# Designing an antibody Fv against the FDX-ACB domain of a phenylalanine-tRNA ligase

A surface that mixes leucines and proline with arginines, glutamates and exposed backbone poses an awkward problem: a binder has to cover the greasy parts without stranding polar groups away from water. The site here was such a surface, on the FDX-ACB domain of the phenylalanine-tRNA ligase beta subunit from Leptospira biflexa serovar Patoc. Every structure and binding effect described below was predicted by computation, not measured.

Target sequence: SHFPQGQLDLSLIMNESDPTESFANLVKTLRIPELESVFVQTIFQGESVGEGKKSVTYRFILMSYDKTFTQDRFKELSDRLVETAKSNGYSLR

Starting Fv: VH: QVQLVQSGAEVKKPGASVKVSCKAFGYTFTDSDIHWVRQAPGQGLEWVGWIYAIDGDTNYAQKFQGRVTMTRDTSISTAYMELSRLRSDDTAVYYCARRGEGTLYFDIWGQGTMVTVSS VL: DIQMTQSPSSVSASVGDRVTIACRASESILRVLNWYQQRPGKAPQLLIYAANKLQSGVPSRFSGSGSGTDFTLTINSLQPEDFATYYCQQLFSPPFTFGGGTKLEIK

Predicted complex (target, then binder):
Amino acid sequence: SHFPQGQLDLSLIMNESDPTESFANLVKTLRIPELESVFVQTIFQGESVGEGKKSVTYRFILMSYDKTFTQDRFKELSDRLVETAKSNGYSLR
Amino acid sequence: QVQLVQSGAEVKKPGASVKVSCKAFGYTFTDSDIHWVRQAPGQGLEWVGWIYAIDGDTNYAQKFQGRVTMTRDTSISTAYMELSRLRSDDTAVYYCARRGEGTLYFDIWGQGTMVTVSS
Amino acid sequence: DIQMTQSPSSVSASVGDRVTIACRASESILRVLNWYQQRPGKAPQLLIYAANKLQSGVPSRFSGSGSGTDFTLTINSLQPEDFATYYCQQLFSPPFTFGGGTKLEIK
Repeated sequence: SHFPQGQLDLSLIMNESDPTESFANLVKTLRIPELESVFVQTIFQGESVGEGKKSVTYRFILMSYDKTFTQDRFKELSDRLVETAKSNGYSLR
Repeated sequence: QVQLVQSGAEVKKPGASVKVSCKAFGYTFTDSDIHWVRQAPGQGLEWVGWIYAIDGDTNYAQKFQGRVTMTRDTSISTAYMELSRLRSDDTAVYYCARRGEGTLYFDIWGQGTMVTVSS
Repeated sequence: DIQMTQSPSSVSASVGDRVTIACRASESILRVLNWYQQRPGKAPQLLIYAANKLQSGVPSRFSGSGSGTDFTLTINSLQPEDFATYYCQQLFSPPFTFGGGTKLEIK
């Protein structure tokens, strides 16, 4: 059985040549129990992002099989993903 | 007092199996992975695999695939590593180590279990 | 598999010296690089995670740096308790490999 699905998007600025899968793989290694999947939603390049840069939006699908997400837990997970990105040299958009 | 306490030293003959236990104290066991790392005498550290405490999911280094089985009993907060078809080069200290939910490091290590495989 | 190469394999130093240990990954691991200290006969202990963040209780004379493939551990003003073996480890992608170790000995 399933509980309500949560969703979070995170946009990271990185070098155009940086592999998009690096951050996705890193997130999978965190072993967040609620994380069902992570994937690239969109990639954007343009003047607003900067020369030689790209903005990559990752979508996180969060599920709990035994209870409904609390707002505190959702914020905790979101903060952890943001911190993981910053700690690894990514800028958030 | 967060700690991991491992079972005592074992002496085995080639071809036998060994099962090492790792009991967790002072934290919610199901919020973690337990990783197993071994160290042959005078050698470096070698990752064996992990078990995710909440659902029992495992990942083994290819070298041990087919010979290692990791299990856990959440009712007593204990993880186990069983290594079968032992050979002399399996002689090592076997450590369990905790990786907390959402972290990317091993912050707590067990004291180690010496497994000696000799004729 | 990501190979982790540590250098030097051993170093002799005196109390008060500054020592730098290098660790190189065979491909980018971002900043997912940990350093562990292992004293003779003891389990490893976490010193540094995320390349440059000190674990709670670790003296400030330890520091780490690096990103991508090249990382260093620096110990300023060595103390007697620092003579141990040091290991780097990537936790970016399984198998979670360790460097070969650097034994720090009293000169």

Binder residues carry H: or L: for the heavy or light chain, and target residues have no prefix. Numbering is sequential along each chain, not by an antibody scheme.

In the starting model, which was the first running best, the heavy chain gathered around Arg31 and Pro33, the light chain reached toward Ser87, Asn88 and Tyr90, and both covered the helix bearing Leu26 and Thr29.

1. The first trial changed H:Glu101 to Phe and H:Thr103 to Phe, both in CDR-H3. The glutamate had rested on Pro33, near Glu34, and formed salt bridges with Arg73 and Arg80, while the threonine grazed Leu30. Incorporating the pair sharply reduced predicted affinity. No reliable pose emerged, so contacts could not show which ring was responsible.

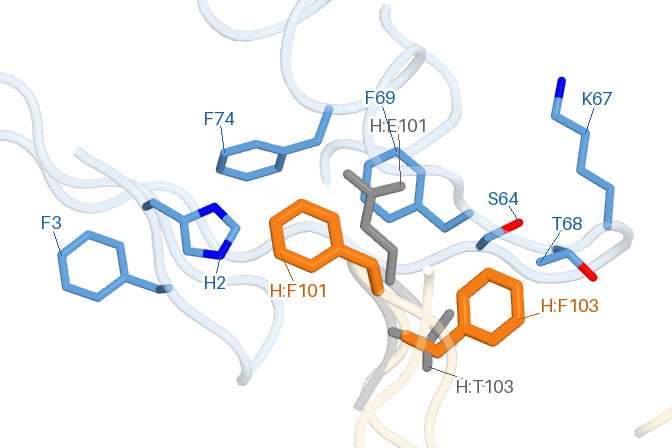
H:Glu101 to Phe and H:Thr103 to Phe near Phe3, Phe69 and Phe74, with the old binder overlaid on the new pose, old side chains gray, new ones orange and target residues blue. In every panel, a dashed line is a polar contact in that particular model; the text counts only contacts that most of the models share.

2. H:Glu101 to Phe and H:Thr103 to Phe were joined by L:Val32 to Ala, trimming a CDR-L1 side chain that lay against Leu26. These substitutions were expected to lower affinity greatly. The placement was again uncertain, so the smaller light-chain residue evidently did not compensate for the two rings.

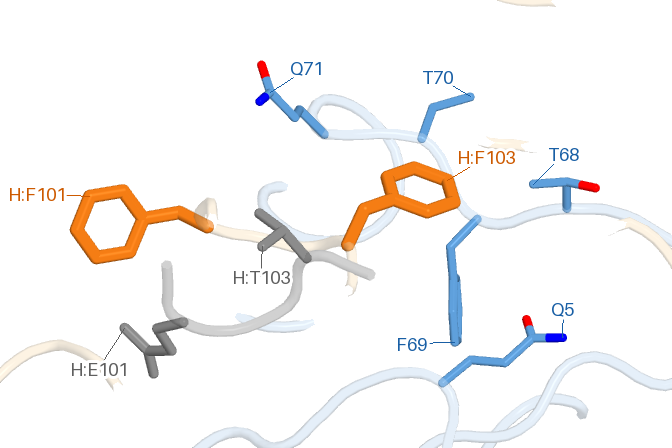
Overlay of H:Glu101 to Phe and H:Thr103 to Phe, with Gln5, Phe69 and Gln71.

3. H:Gly100 to Leu, at a position with no lasting contact, accompanied H:Glu101 to Phe, at the salt-bridging position. What this did to predicted binding was leave it about as it was, and neither was kept. The leucine found no partner, while H:Phe101 lay against Arg31 and Pro33 and hydrogen-bonded to Arg80 through its backbone. New packing may have offset the lost salt bridges.

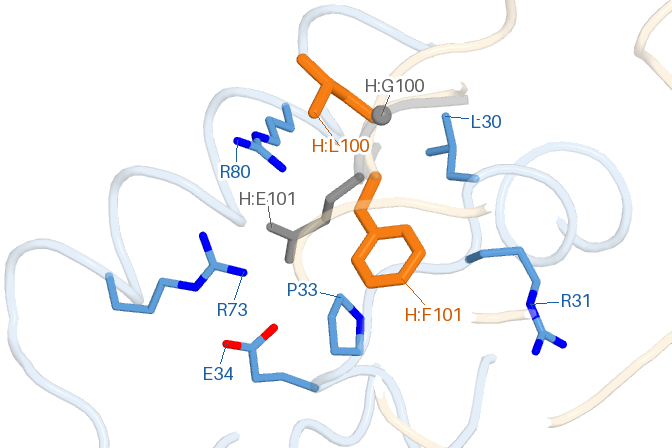
H:Gly100 to Leu and H:Glu101 to Phe, with Arg31, Pro33 and Arg80.

4. Next came H:Arg99 to Gln and L:Leu30 to Thr. The arginine had hydrogen-bonded to the backbone of Thr29 and Leu30 and leaned on Arg31, and the leucine had covered Ser22, Asn88 and Tyr90. When both went in, modelled affinity fell steeply. There was no dependable pose, perhaps because each chain had lost an anchor.

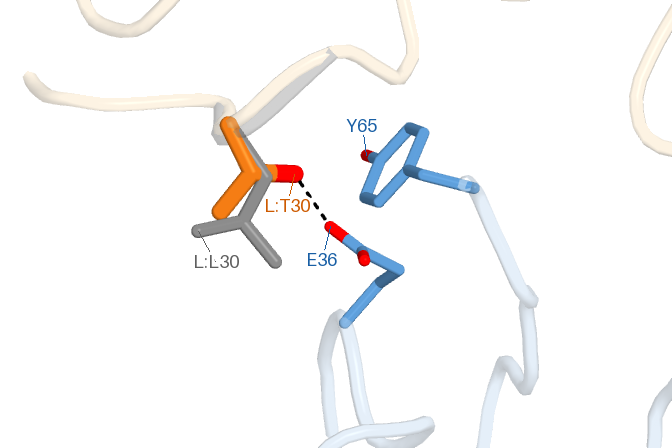
Overlay of L:Leu30 to Thr, with Glu36 and Tyr65.

5. H:Arg99 to Ile and H:Glu101 to Tyr replaced two residues that made polar bonds but sat near like charges, Arg31 and Glu34 respectively. The model returned severely impaired binding, with no convincing placement. An isoleucine side chain cannot donate hydrogen bonds, so the arginine's hold on the target backbone may have been worth more than any relief from repulsion.

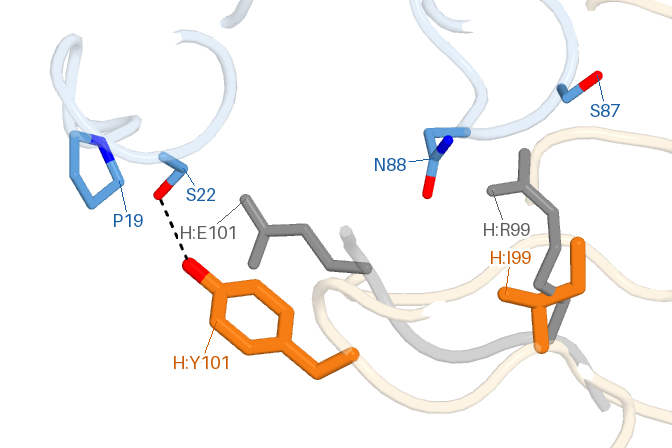
Overlay of H:Arg99 to Ile and H:Glu101 to Tyr, with Ser22, Ser87 and Asn88.

6. H:Glu101 to Phe was paired with L:Val32 to Ala, altering the contacts at Pro33 and its neighboring arginines, and at Leu26. The computed effect on binding was favorable, and this became the running best. H:Phe101 settled against Ile32, Pro33, Arg73 and Leu77, a largely nonpolar patch that plausibly suited a ring, while L:Ala32 only brushed Leu26 and Asn88. Neither substitution could be credited alone. However, trial 2 differed only by H:Thr103 to Phe, which marked that change as damaging in this background.

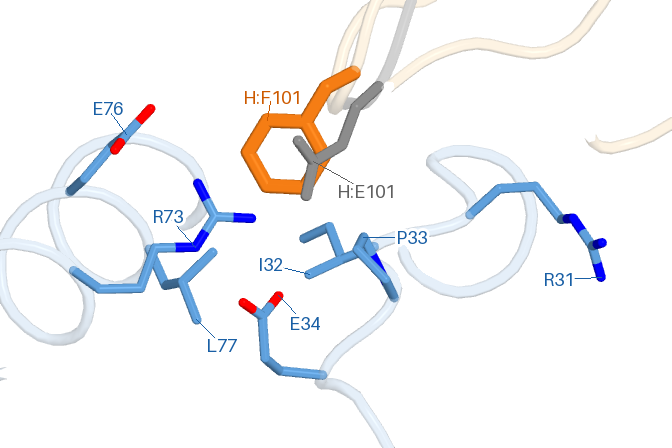
H:Glu101 to Phe, with Ile32, Pro33, Arg73 and Leu77.

7. This trial combined H:Gly102 to Tyr, L:Arg31 to Asn and L:Phe92 to Val. The glycine had skimmed Leu30 and Arg80, the arginine had engaged Asn88, and the CDR-L3 phenylalanine had covered Ser22 and Leu26. Incorporating them reduced predicted affinity, and they were dropped. H:Tyr102 gained packing on Ile32, Pro33, Leu77 and Arg80, and L:Asn31 still held Asn88, but L:Val92 kept only its backbone bond to Thr29. Uncovering the helix seemed the likeliest cost.

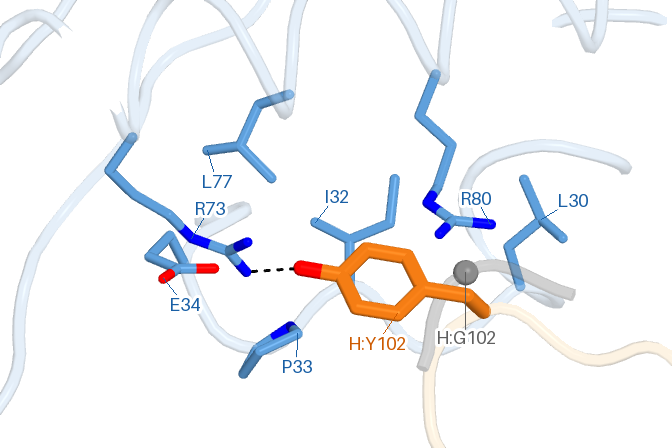
H:Gly102 to Tyr, with Ile32, Pro33, Arg73 and Arg80.

8. H:Thr103 to Ile, H:Leu104 to Phe and L:Lys53 to Gln came together. The threonine had lightly touched Leu30 and Arg80, the leucine had nestled against Leu26, Thr29 and Leu30, and the CDR-L2 lysine had rested on Ser87. The set was expected to lower affinity greatly. No trustworthy pose resulted, leaving crowding in CDR-H3 as only a guess.

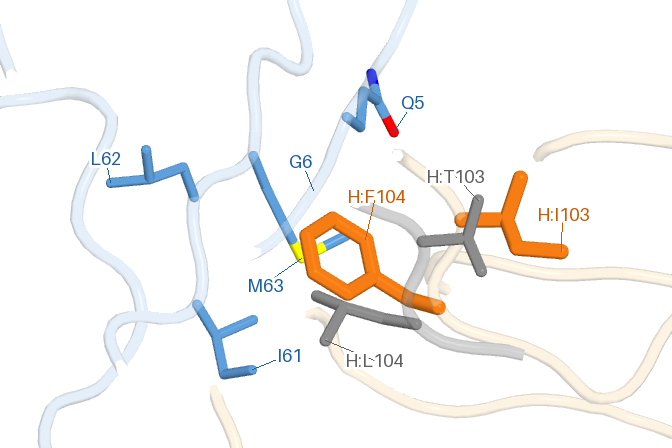
Overlay of H:Thr103 to Ile and H:Leu104 to Phe, with Ile61, Leu62 and Met63.

9. The light chain received L:Leu30 to Gln, L:Arg31 to Ile and L:Ser93 to Ile. The leucine had spanned Ser22, Leu26, Asn88 and Tyr90, the arginine had met Asn88, and the serine had just reached Thr29. What these did to predicted binding was weaken it drastically. The pose was unresolved, though as in trial 4 a polar replacement for L:Leu30 was a reasonable suspect.

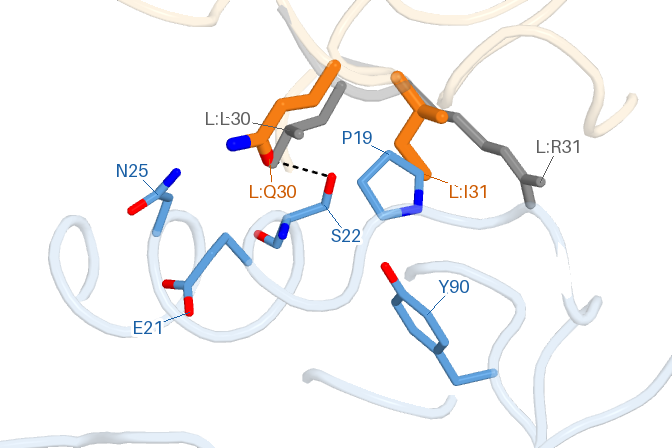
Overlay of L:Leu30 to Gln and L:Arg31 to Ile, with Ser22, Asn25 and Tyr90.

10. H:Trp50 to Asp replaced a CDR-H2 ring lying on Arg31, and H:Gly102 to Tyr added a side chain beside Leu30 and Arg80. When both went in, predicted affinity rose slightly, giving a new running best. H:Asp50 and the existing H:Asp33 both formed salt bridges with Arg31. H:Tyr102 hydrogen-bonded to Arg73 and contacted Ile32, Pro33, Leu77 and Arg80, while H:Phe101 lost Ile32 and Leu77. Charge pairing probably helped, and the gain may have been small because one ring partly took over from another.

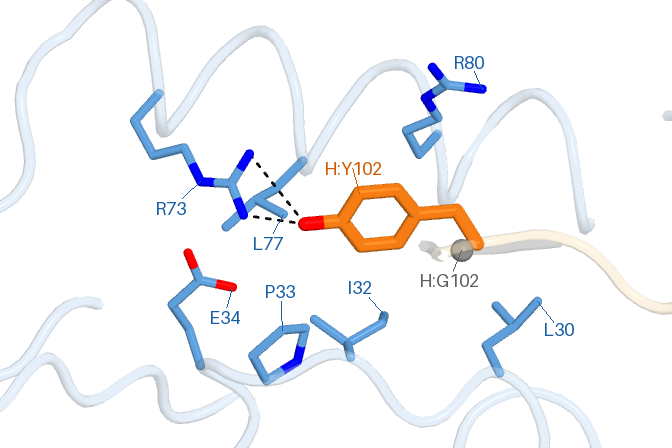
H:Gly102 to Tyr, with Ile32, Arg73, Leu77 and Arg80.

11. L:Leu30 to Phe enlarged the residue between Leu26 and Tyr90, and L:Lys53 to Arg changed the one on Ser87. The model returned heavily impaired binding. The pose shifted: L:Phe30 left Leu26 and Asn88 for Asp18 and Pro19, L:Arg53 bonded to the Lys86 backbone, and H:Tyr102 lost its bond to Arg73. The ring may have been too bulky for the leucine's seat.

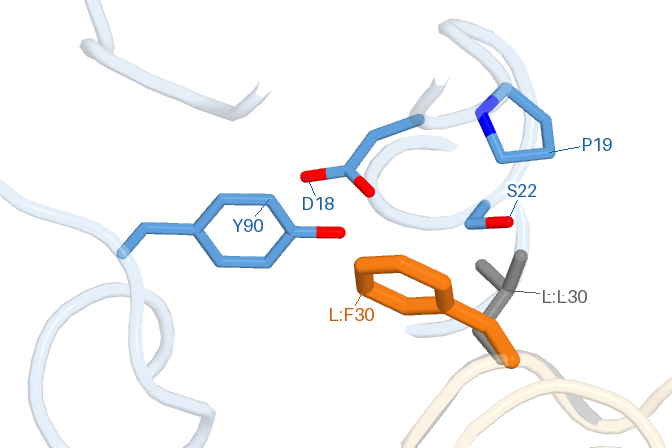
Overlay of L:Leu30 to Phe, with Asp18, Pro19, Ser22 and Tyr90.

12. L:Lys53 to Phe and L:Ser93 to Asn altered the contact with Ser87 and a glancing one with Thr29. The computed effect on binding was strongly unfavorable. With no credible pose to inspect, the contacts offered no explanation.

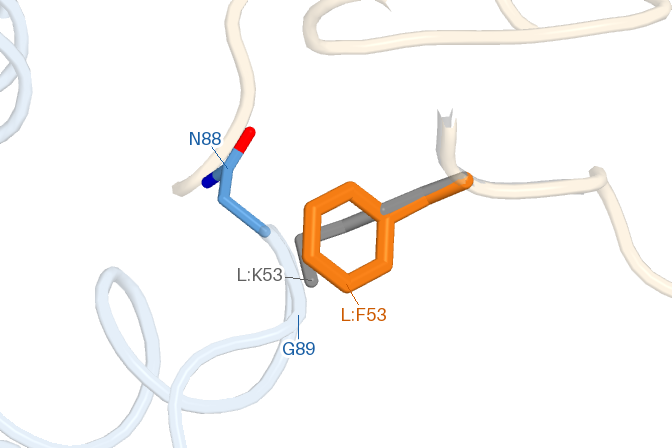
Overlay of L:Lys53 to Phe, with Asn88 and Gly89.

13. H:Asp33 to Asn neutralized a CDR-H1 partner of Arg31, and H:Phe101 to Gln removed a ring that now touched only Pro33. Incorporating them scarcely altered predicted affinity, and the running best stood. H:Asn33 hydrogen-bonded to Arg31, H:Gln101 made no lasting contact, and L:Lys53 gained bonds to Glu83 and Ser87. The ring was perhaps dispensable while H:Tyr102 covered the same patch.

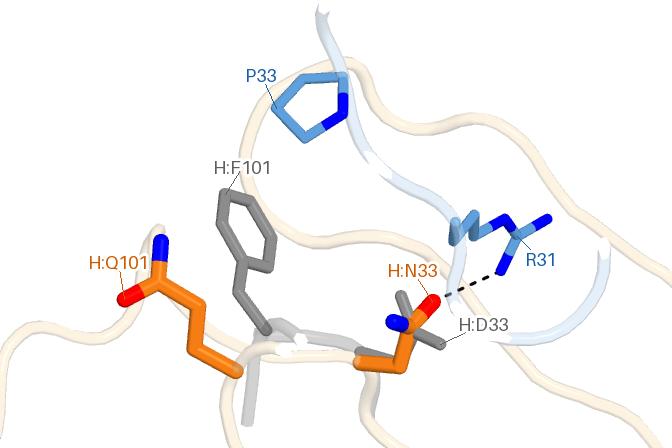
H:Asp33 to Asn and H:Phe101 to Gln, with Arg31 and Pro33.

14. L:Arg31 to Asn, L:Ala32 to His and L:Ser93 to Thr followed. The arginine had held Asn88, the alanine had brushed Leu26 and Asn88, and the serine had grazed Thr29. Together they were expected to lower affinity greatly. The Fv adopted a different pose, with L:His32 on Ser22 and Asn25, L:Asn31 on Pro19 and Ser22, and L:Thr93 out of contact. Histidine possibly needed more room than the original arrangement allowed.

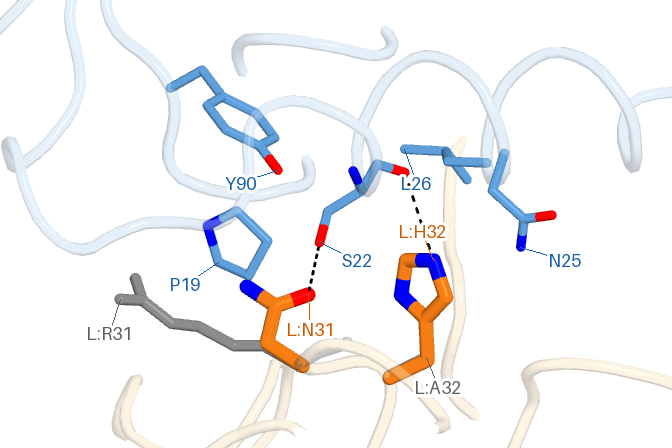
Overlay of L:Arg31 to Asn and L:Ala32 to His, with Pro19, Ser22 and Asn25.

15. H:Gly100 to Leu and L:Ile29 to Val changed residues with no persistent target contact, while H:Tyr102 to Gly withdrew the ring from Ile32, Pro33, Arg73, Leu77 and Arg80. What this did to predicted binding was strengthen it slightly, and all three were carried forward. H:Gly102 made a backbone-to-backbone hydrogen bond with Leu30, H:Arg99 regained its own bond there, and H:Arg99 and H:Phe101 closed on Arg31, although H:Asp57 lost its salt bridge to that residue. H:Leu100 and L:Val29 stayed off the target, so any contribution was presumably through loop shape.

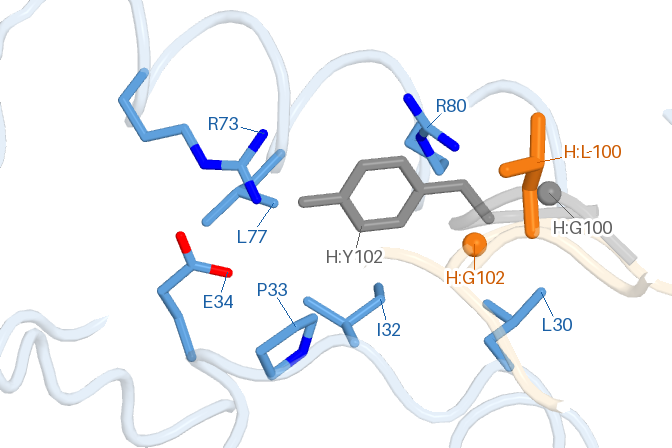
H:Tyr102 to Gly and H:Gly100 to Leu, with Leu30, Ile32, Pro33 and Arg80.

16. L:Lys53 to Tyr replaced a residue by now bonded to Glu83 and Ser87, and L:Phe92 to Tyr added a hydroxyl to the ring over Ser22 and Leu26. When both went in, modelled affinity fell. L:Tyr53 merely rested on Ser87, L:Tyr92 bonded to the Ser22 backbone, and L:Leu30 slipped off Asn88 and Tyr90. The new hydrogen bond apparently did not repay the lost salt bridge and packing.

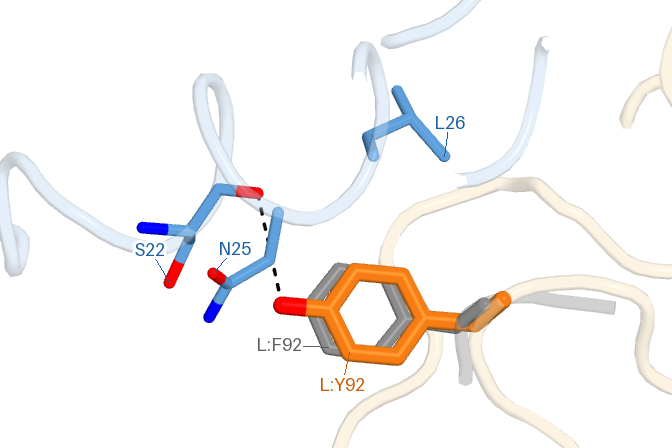
L:Phe92 to Tyr, with Ser22, Asn25 and Leu26.

17. H:Asp50 to Tyr and H:Gly102 to Gln changed a salt-bridge partner of Arg31 and a backbone partner of Leu30. The model returned impaired binding. H:Gln102 kept the backbone bond and reached Ile32 and Arg80, but H:Tyr50 made no stable contact, and Arg31 paired with H:Asp55 and H:Asp57 while losing its packing with H:Arg99 and H:Phe101. Removing the acid therefore looked the likelier cause.

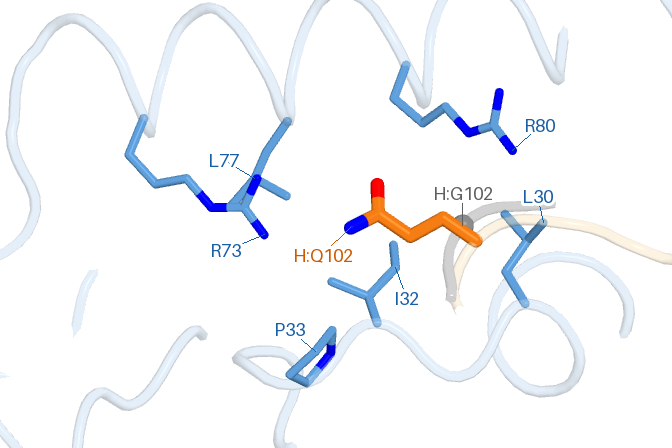
H:Gly102 to Gln, with Leu30, Ile32 and Arg80.

18. H:Gly102 to Phe, at the backbone bond to Leu30, was paired with L:Lys53 to Arg, facing Glu83 and Ser87. The computed effect on binding was essentially null, and neither was kept. H:Phe102 preserved that bond and contacted Leu30, Ile32, Leu77, Arg80 and Leu81, while L:Arg53 maintained the salt bridge. H:Phe101 lost its backbone bond to Arg80, but otherwise the contacts did not explain why the extra packing bought nothing.

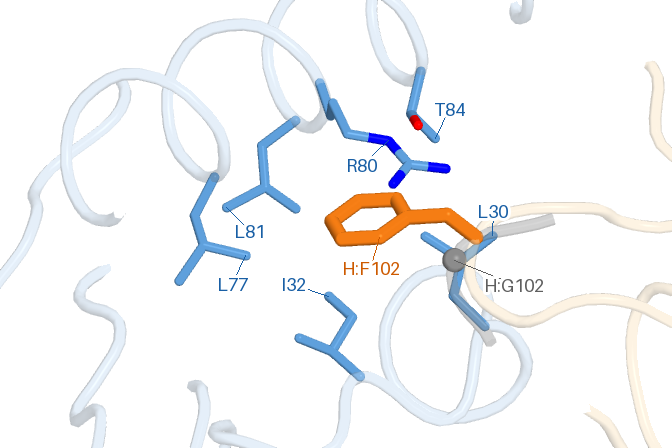
H:Gly102 to Phe, with Leu30, Ile32, Leu77 and Leu81.

19. H:Asp33 to Pro and L:Ser93 to Asn replaced an acid paired with Arg31 and a serine at the edge of Thr29. Incorporating them reduced predicted affinity. L:Asn93 touched Thr29 as lightly as before, whereas H:Pro33 lost Arg31, as did the packing from H:Arg99 and H:Phe101. H:Asp57 picked up that arginine instead. Unlike the asparagine of trial 13, proline offered no side-chain hydrogen bond, which may explain the difference.

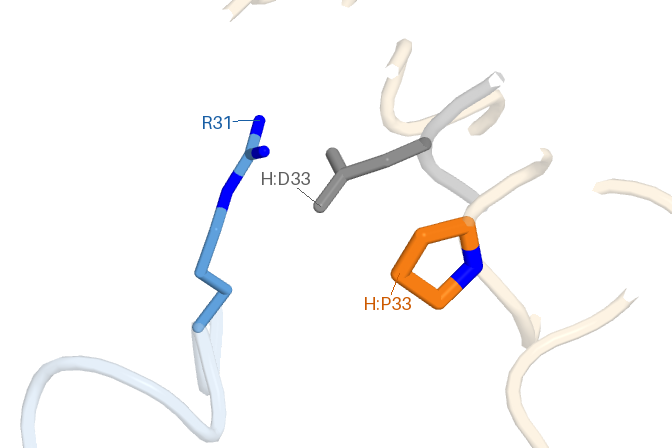
H:Asp33 to Pro, with Arg31.

The best design overall came from trial 15. It differed from the start by H:Trp50 to Asp, H:Gly100 to Leu, H:Glu101 to Phe, L:Ile29 to Val and L:Val32 to Ala. Its predicted binding was far better than the starting Fv's, although the interface was modelled with only moderate confidence.

Final Fv: VH: QVQLVQSGAEVKKPGASVKVSCKAFGYTFTDSDIHWVRQAPGQGLEWVGDIYAIDGDTNYAQKFQGRVTMTRDTSISTAYMELSRLRSDDTAVYYCARRLFGTLYFDIWGQGTMVTVSS VL: DIQMTQSPSSVSASVGDRVTIACRASESVLRALNWYQQRPGKAPQLLIYAANKLQSGVPSRFSGSGSGTDFTLTINSLQPEDFATYYCQQLFSPPFTFGGGTKLEIK

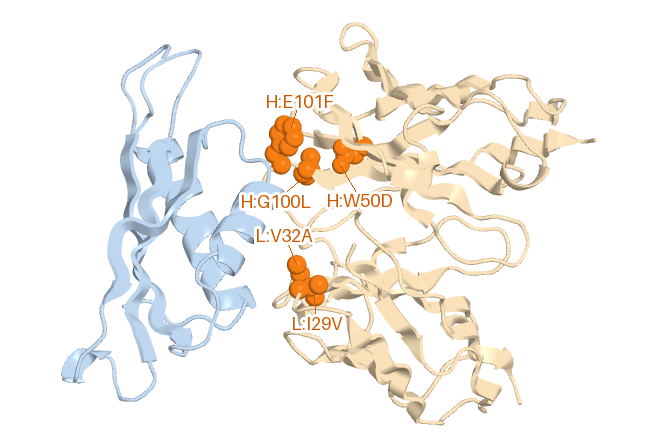
The whole final complex, with the target pale blue, the binder pale orange and side chains that differ from the start as orange spheres.

For this target, the predictions favored surrounding Arg31 with an acid at H:50, an acid or other hydrogen-bond acceptor at H:33, and packing from H:Tyr52. They favored keeping H:Arg99 on the backbone of Thr29 and Leu30, despite the nearby positive charge, and placing an aromatic ring from CDR-H3 near Pro33. With H:Phe101 present, glycine sufficed at H:102. The preferred designs covered the Leu26 helix with the nonpolar H:Leu104, L:Leu30, L:Phe92 and L:Phe96, kept L:32 small and L:Arg31 on Asn88, and offered Glu83 a lysine or arginine at L:53.

The clearest thing to avoid was phenylalanine at H:103. The predictions also went against designs that replaced H:Arg99, L:Leu30 or L:Phe92, enlarged H:104 or L:32, or removed the charge at L:53, though each of those changes was seen only in company with others.